Substitutions in an antibody Fv against a REP-associated tyrosine transposase

The starting design is an antibody Fv modelled against a bacterial REP-associated tyrosine transposase, possibly a single domain of that protein. Its heavy chain lies over the target's strands and neighbouring loops, while its light chain rests largely against a helix.

Target sequence: RYYIKGGTWFFTVNLRNRRSHLLTSQFQALRNAIIKVKRDRPFEINAWVVLPEHMHCIWTLPEGDDDFSSRWREINKQFTHACGLKNIWQPRFWEHAIRNTKDYRHHVDYIYINPVKHGWVKQVSDWPFST

Starting design: VH: QVQLQQSGPELVKPGASVKISCKASGYDFTDKFLSWVKQRPGEGPEWIGRILPLFGSTSSTGKFKDKATLTADKSSNTAYIHLSSLTSEDSAVYFCARYRIGRGFNYWGQGTTLTVSS VL: DIQMTQSPASLSASVGEAVTITCRLSENIDGYVAWYQQKQGKSPQLLVYRTSKLAEGVPSRFSGSGSGTQFSLKINSLQPEDFGTYYCQHDFWNLYTFGGGTKLEIK

Residues are numbered sequentially along each chain, without an antibody numbering scheme. In the middle of the interface, target E44 pairs with heavy R50, accepts a hydrogen bond from light Y96, and is flanked by heavy F33, Y99 and I101. To one side, heavy F55 lies against target T8, I98, N100 and Y104. To the other, light W93 nestles among target residues including I34, I45 and W48.

None of these antibodies has been made or assayed, so every structure and binding effect is a computed prediction. Each variant is built on the baseline, the best design so far, and judged against it.

1. Heavy F33, in CDR-H1, packs against target E44 and T60, and heavy F55, in CDR-H2, covers the patch around target I98 and Y104. Do F33H and F55Y together raise binding? Prediction: they don't; they lower it sharply. The model finds no reliable way to dock this variant. Both substitutions put polar atoms where a plain phenyl ring sat, which may be costly on burial, but their effects cannot be separated.

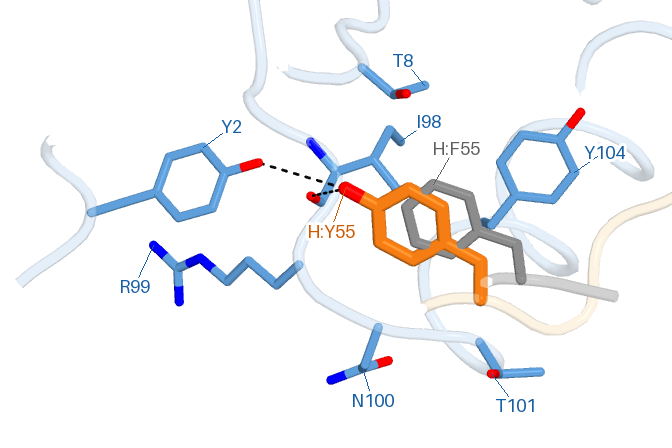
Heavy F55Y beside target T8, I98, N100 and Y104, with the old side chain gray, the new one orange and target residues blue. Each close-up shows one of several predicted models, with close polar atoms joined by dashes; the discussion ignores those that don't recur across predictions.

2. Now take heavy F33 alone, with its ring against target E44 and T60. What is your call on F33L: keep, cut, or indifferent? Prediction: cut; binding worsens greatly. Again the placement is uncertain. Leucine preserves the hydrophobic character, so the site probably needs the size and flat face of phenylalanine as well.

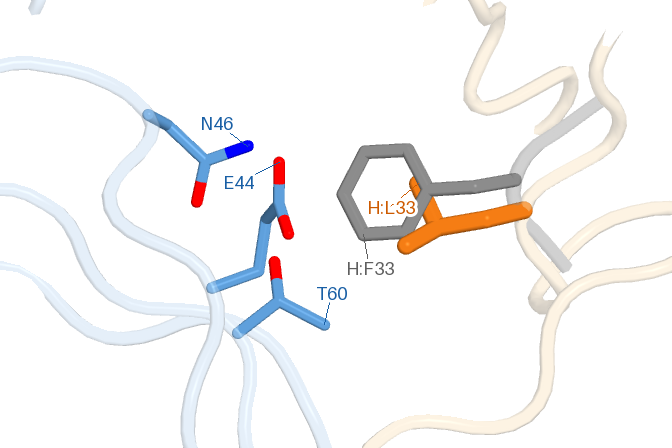
Heavy F33L with target E44, N46 and T60.

3. Heavy I101, in CDR-H3, fits against target P42, F43, E44, T60 and P62. Is I101L an upgrade over the baseline? Prediction: no, it is a large downgrade. No dependable pose emerges. The two side chains are isomers, but isoleucine branches nearer the backbone, which suggests that this hollow selects for shape.

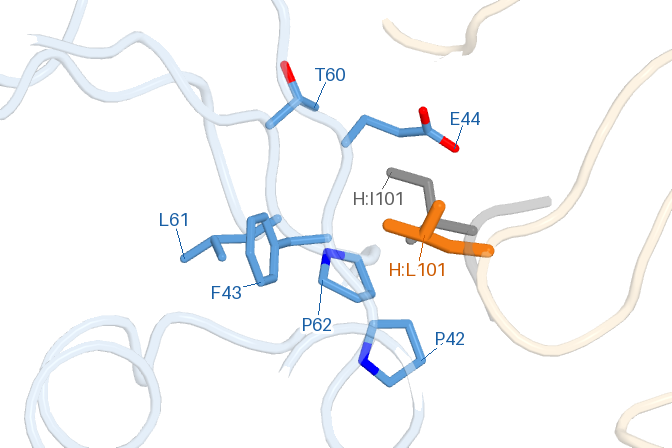
Heavy I101L among target P42, F43, E44, T60 and P62.

4. Heavy R50, in CDR-H2, forms a salt bridge with target E44 and a hydrogen bond to the backbone of target I45. Does R50T, combined with I101L in the hollow by target P42, raise binding? Prediction: it doesn't; binding falls steeply. The complex cannot be modelled with confidence. Threonine lacks arginine's charge and reach, but I101L does this much damage alone, so we learn little about R50.

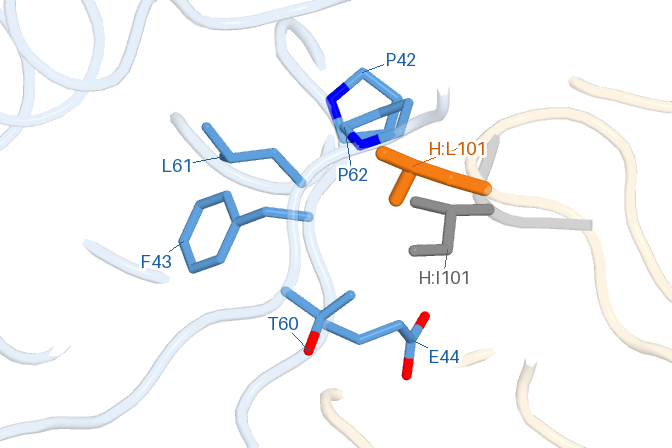
Heavy I101L near target P42, F43, E44 and T60, with the variant laid onto the earlier design's pose.

5. Heavy Y99, in CDR-H3, packs against target E44. Would you keep Y99L, cut it, or be indifferent? Prediction: keep; binding improves. Leucine touches the same glutamate, so the contacts alone do not explain the gain. A smaller side chain may fit more comfortably in the busy space around E44. Y99L enters the baseline.

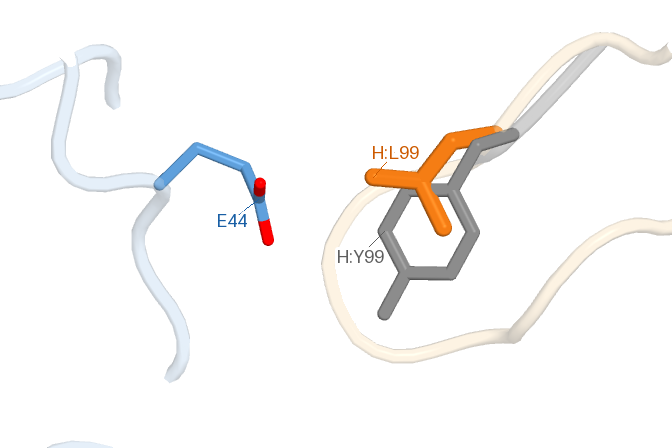
Heavy Y99L next to target E44.

6. Heavy G102, also in CDR-H3, only grazes target P42. Is G102D an upgrade? Prediction: no, it is a severe downgrade. The model no longer settles on a trustworthy pose. Aspartate adds bulk and charge beside a proline and restricts the backbone, and any of these could unsettle the neighbouring heavy I101.

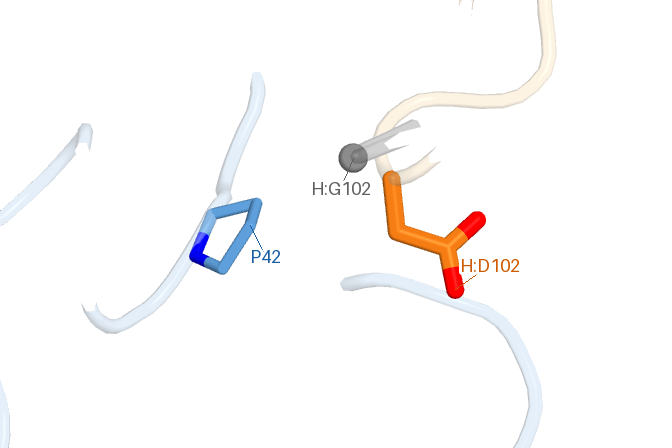
Heavy G102D next to target P42.

7. Heavy L52, in CDR-H2, brushes target T8, N46 and T60. Does L52Y raise binding? Prediction: it doesn't; it lowers it. Tyrosine does pack against T60, yet that firmer contact brings no net benefit. Perhaps the larger ring crowds the way its neighbours sit on the target's strands.

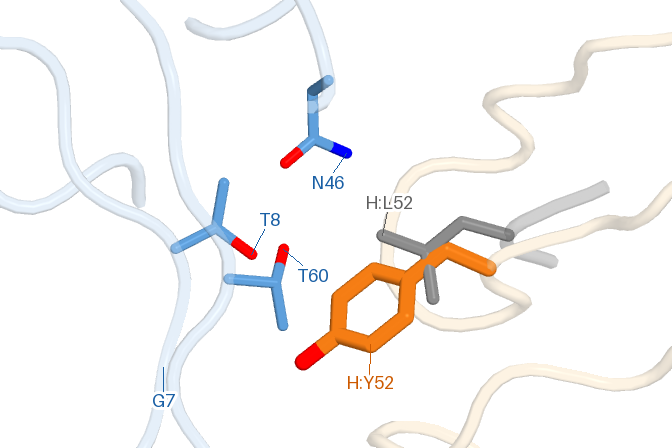
Heavy L52Y with target G7, T8, N46 and T60.

8. Light E27, in CDR-L1, has no lasting contact with the target in this baseline. What is the call on E27L: keep, cut, or indifferent? Prediction: indifferent; binding is about flat. Leucine finds no stable partner either, and presumably a hydrophobic group gains nothing without a surface to cover. The baseline retains E27.

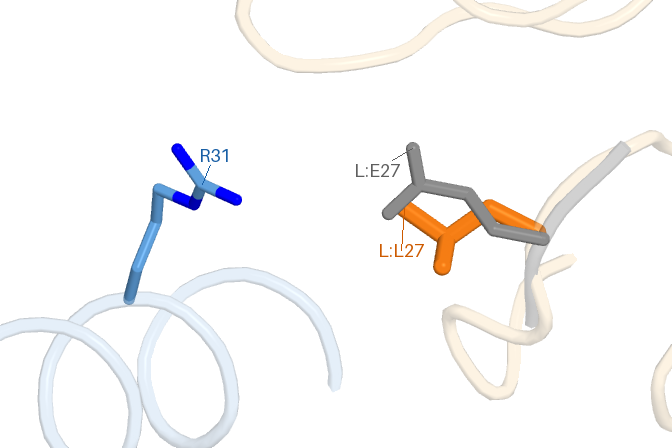
Light E27L and target R31.

9. Light Y32, in CDR-L1, packs against target R39 and makes a hydrogen bond to target D40, both on a helix. Is Y32P an upgrade? Prediction: yes, it is. Proline still rests on R39, although the hydrogen bond is gone. Its ring may hold the loop in a suitable shape, or losing tyrosine's bulk may ease the fit. Y32P is carried forward.

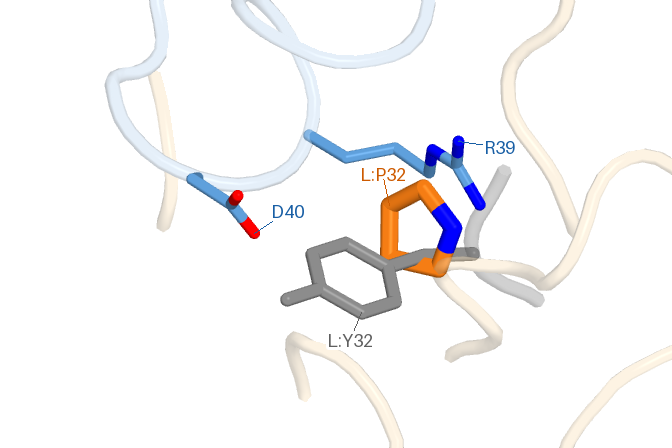
Light Y32P beside target R39 and D40.

10. Heavy S57, in CDR-H2, lies against target Y104, while light F92, in CDR-L3, lies against target R31 and I35. Do S57A and F92Y together raise binding? Prediction: they do. Both new residues keep the same partners, so the contacts offer no clear cause. Alanine may suit the aromatic Y104, and a tyrosine hydroxyl may suit the polar surroundings of R31. Both join the baseline, with neither singled out for credit.

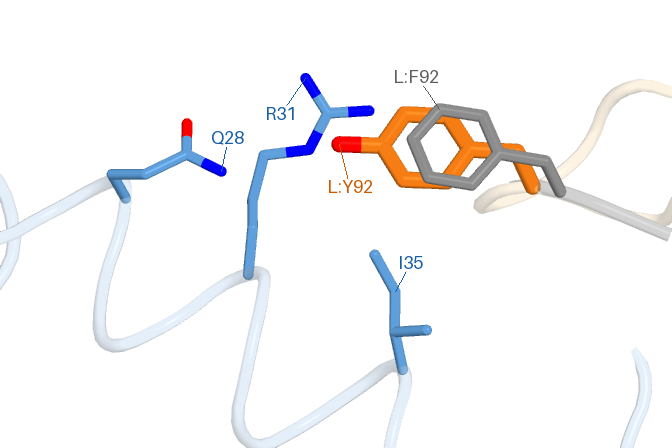
Light F92Y with target Q28, R31 and I35.

11. Heavy A57 now packs against target Y104, and light Y96, in CDR-L3, donates a hydrogen bond to target E44. Should we keep A57G with Y96S, cut the pair, or be indifferent? Prediction: keep; binding improves. Glycine scarcely reaches Y104, and serine has no persistent target contact. New packing appears elsewhere, however: light I29 on target I35, light W93 on target F27, and light N94 on target T131. Trimming these side chains may let the Fv settle differently, though either could be responsible. Both are carried forward.

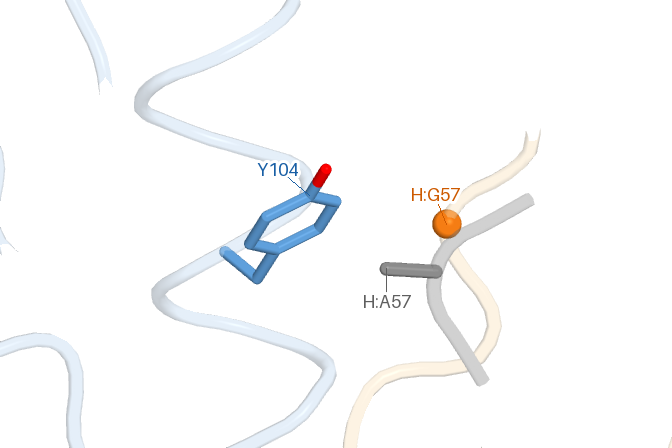
Heavy A57G next to target Y104.

12. Heavy R50 still holds target E44 and the I45 backbone, while light D30, in CDR-L1, forms a salt bridge with target R39. Is heavy R50F with light D30A an upgrade? Prediction: no, it is a major downgrade. No convincing docked arrangement is found. Neither replacement can form a salt bridge, and losing that charge pairing is the likely cause, although we cannot say which site matters more.

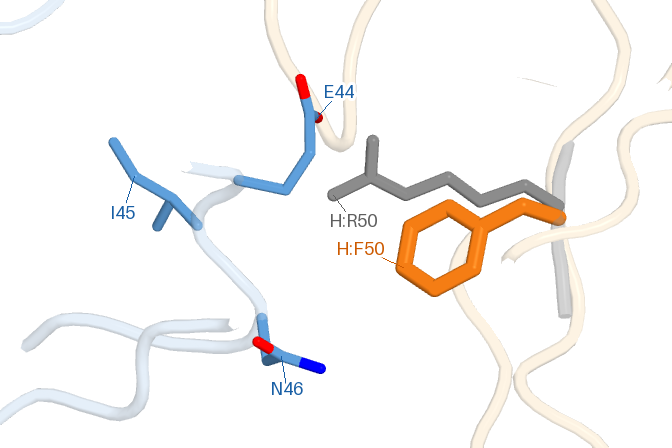
Heavy R50F near target E44, I45 and N46, with the variant laid onto the earlier design's pose.

13. Heavy G57 just skims target Y104, and light I29, in CDR-L1, packs against target I35. Do G57A and I29L together raise binding? Prediction: they don't; binding is about level. Alanine restores the packing on Y104, and leucine maintains the contact with I35. Unless the effects cancel, both sites seem to tolerate these modest changes. The baseline stands.

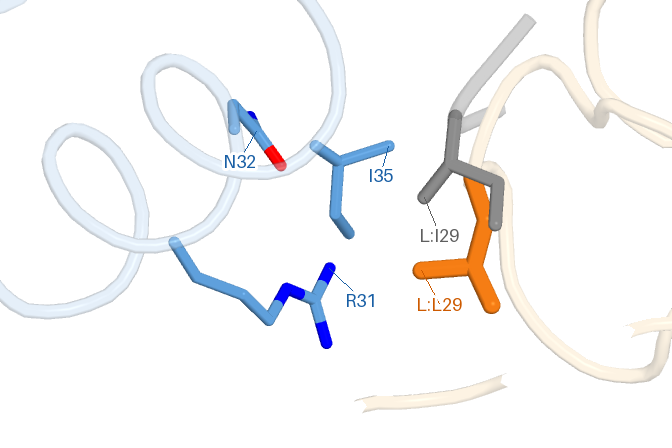
Light I29L with target R31, N32 and I35.

14. Heavy G56, in CDR-H2, makes no consistent contact with the target. Is G56D one to keep, one to cut, or a matter of indifference? Prediction: indifferent; binding hardly moves. Aspartate lightly touches target T101, and the backbone of heavy L54 regains a hydrogen bond to T101 that the starting design had. This position probably has room for a side chain but little to offer it. G56 stays.

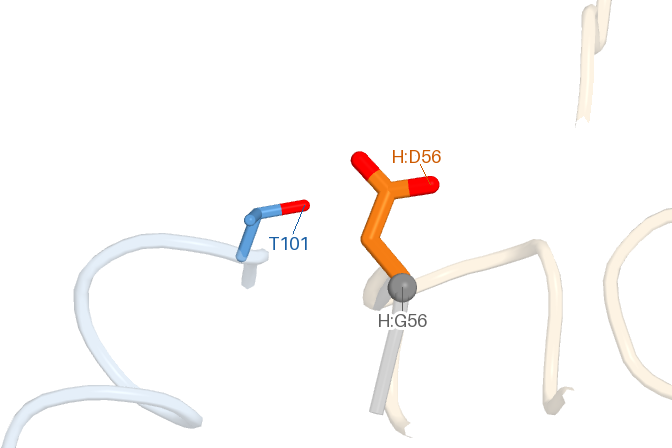
Heavy G56D near target T101.

15. Return to heavy G57, at the fringe of target Y104. Is G57K an upgrade? Prediction: no, it is a large downgrade. Lysine packs against Y104 and the heavy L54 hydrogen bond to target T101 appears, but light W93 loses target F27 and light N94 loses target T131. Since serine, alanine and glycine are all accommodated here, the long, charged side chain may be shifting the whole Fv, at the light chain's expense.

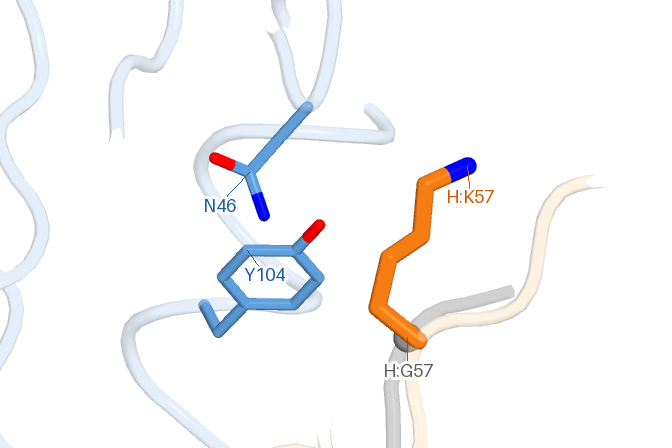
Heavy G57K with target N46 and Y104.

16. Light N94, in CDR-L3, rests against target T131. Does N94Y raise binding? Prediction: it doesn't; it lowers it. Tyrosine keeps T131 and adds packing on target I45, so lost contacts do not account for the decline. Its bulk may disturb the loop that positions light W93. N94 is retained.

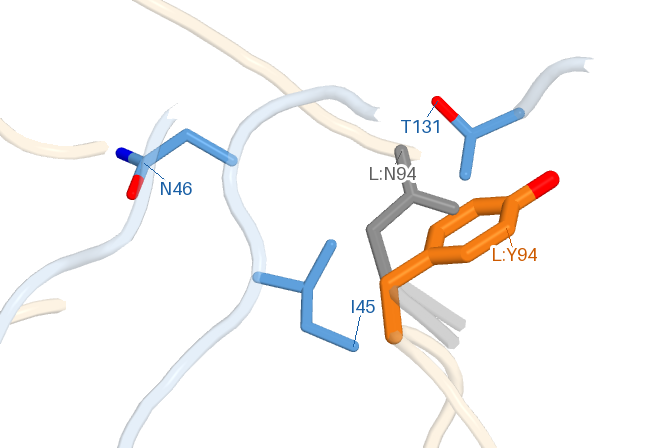
Light N94Y among target I45, N46 and T131.

The best design overall is variant 11, which carries heavy S57G and Y99L with light Y32P, F92Y and Y96S. Its interface is modelled with confidence, and its predicted binding is far better than that of the starting design.

Final design: VH: QVQLQQSGPELVKPGASVKISCKASGYDFTDKFLSWVKQRPGEGPEWIGRILPLFGGTSSTGKFKDKATLTADKSSNTAYIHLSSLTSEDSAVYFCARLRIGRGFNYWGQGTTLTVSS VL: DIQMTQSPASLSASVGEAVTITCRLSENIDGPVAWYQQKQGKSPQLLVYRTSKLAEGVPSRFSGSGSGTQFSLKINSLQPEDFGTYYCQHDYWNLSTFGGGTKLEIK

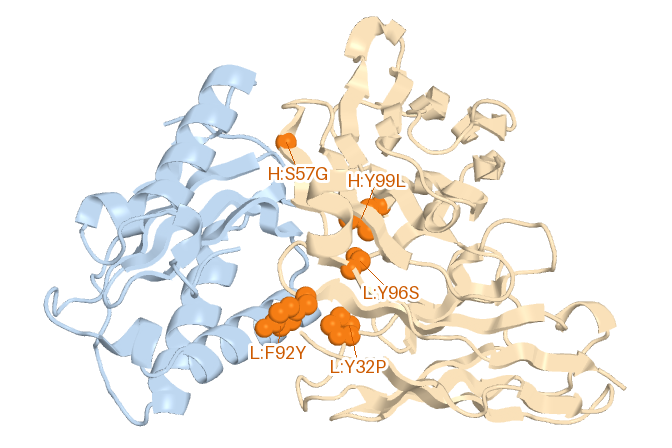
The whole final complex, with the target pale blue, the binder pale orange and side chains that differ from the start as orange spheres.

What, then, does this target want? The predictions favor a closely fitted core around target E44 and T60: phenylalanine at heavy 33, isoleucine at heavy 101 with glycine beside it, and leucine at heavy 52 and 99. They also support keeping heavy R50 paired with target E44, light D30 paired with target R39, and heavy F55 over target I98 and Y104, although these were only ever changed alongside other residues.

Along the target's helix, the predictions favor proline at light 32 and accept a branched hydrophobic residue at light 29 and tyrosine at light 92. Light W93 packs broadly around target I34, I45 and W48, light R50 bonds to the backbone of target R39 and D40, and heavy K32 pairs with target E63; none of these three was varied. Light E27 also pairs with target R31 in the final model.

Small residues are favored at heavy 57 and, as part of a paired change, at light 96. The predictions argue against leucine at heavy 33 or 101, aspartate at heavy 102, lysine at heavy 57, and tyrosine at heavy 52 or light 94. In these models, an extra contact from a larger side chain is no guarantee of a gain, and a hydrogen bond can be given up when the rest of the interface stays well fitted.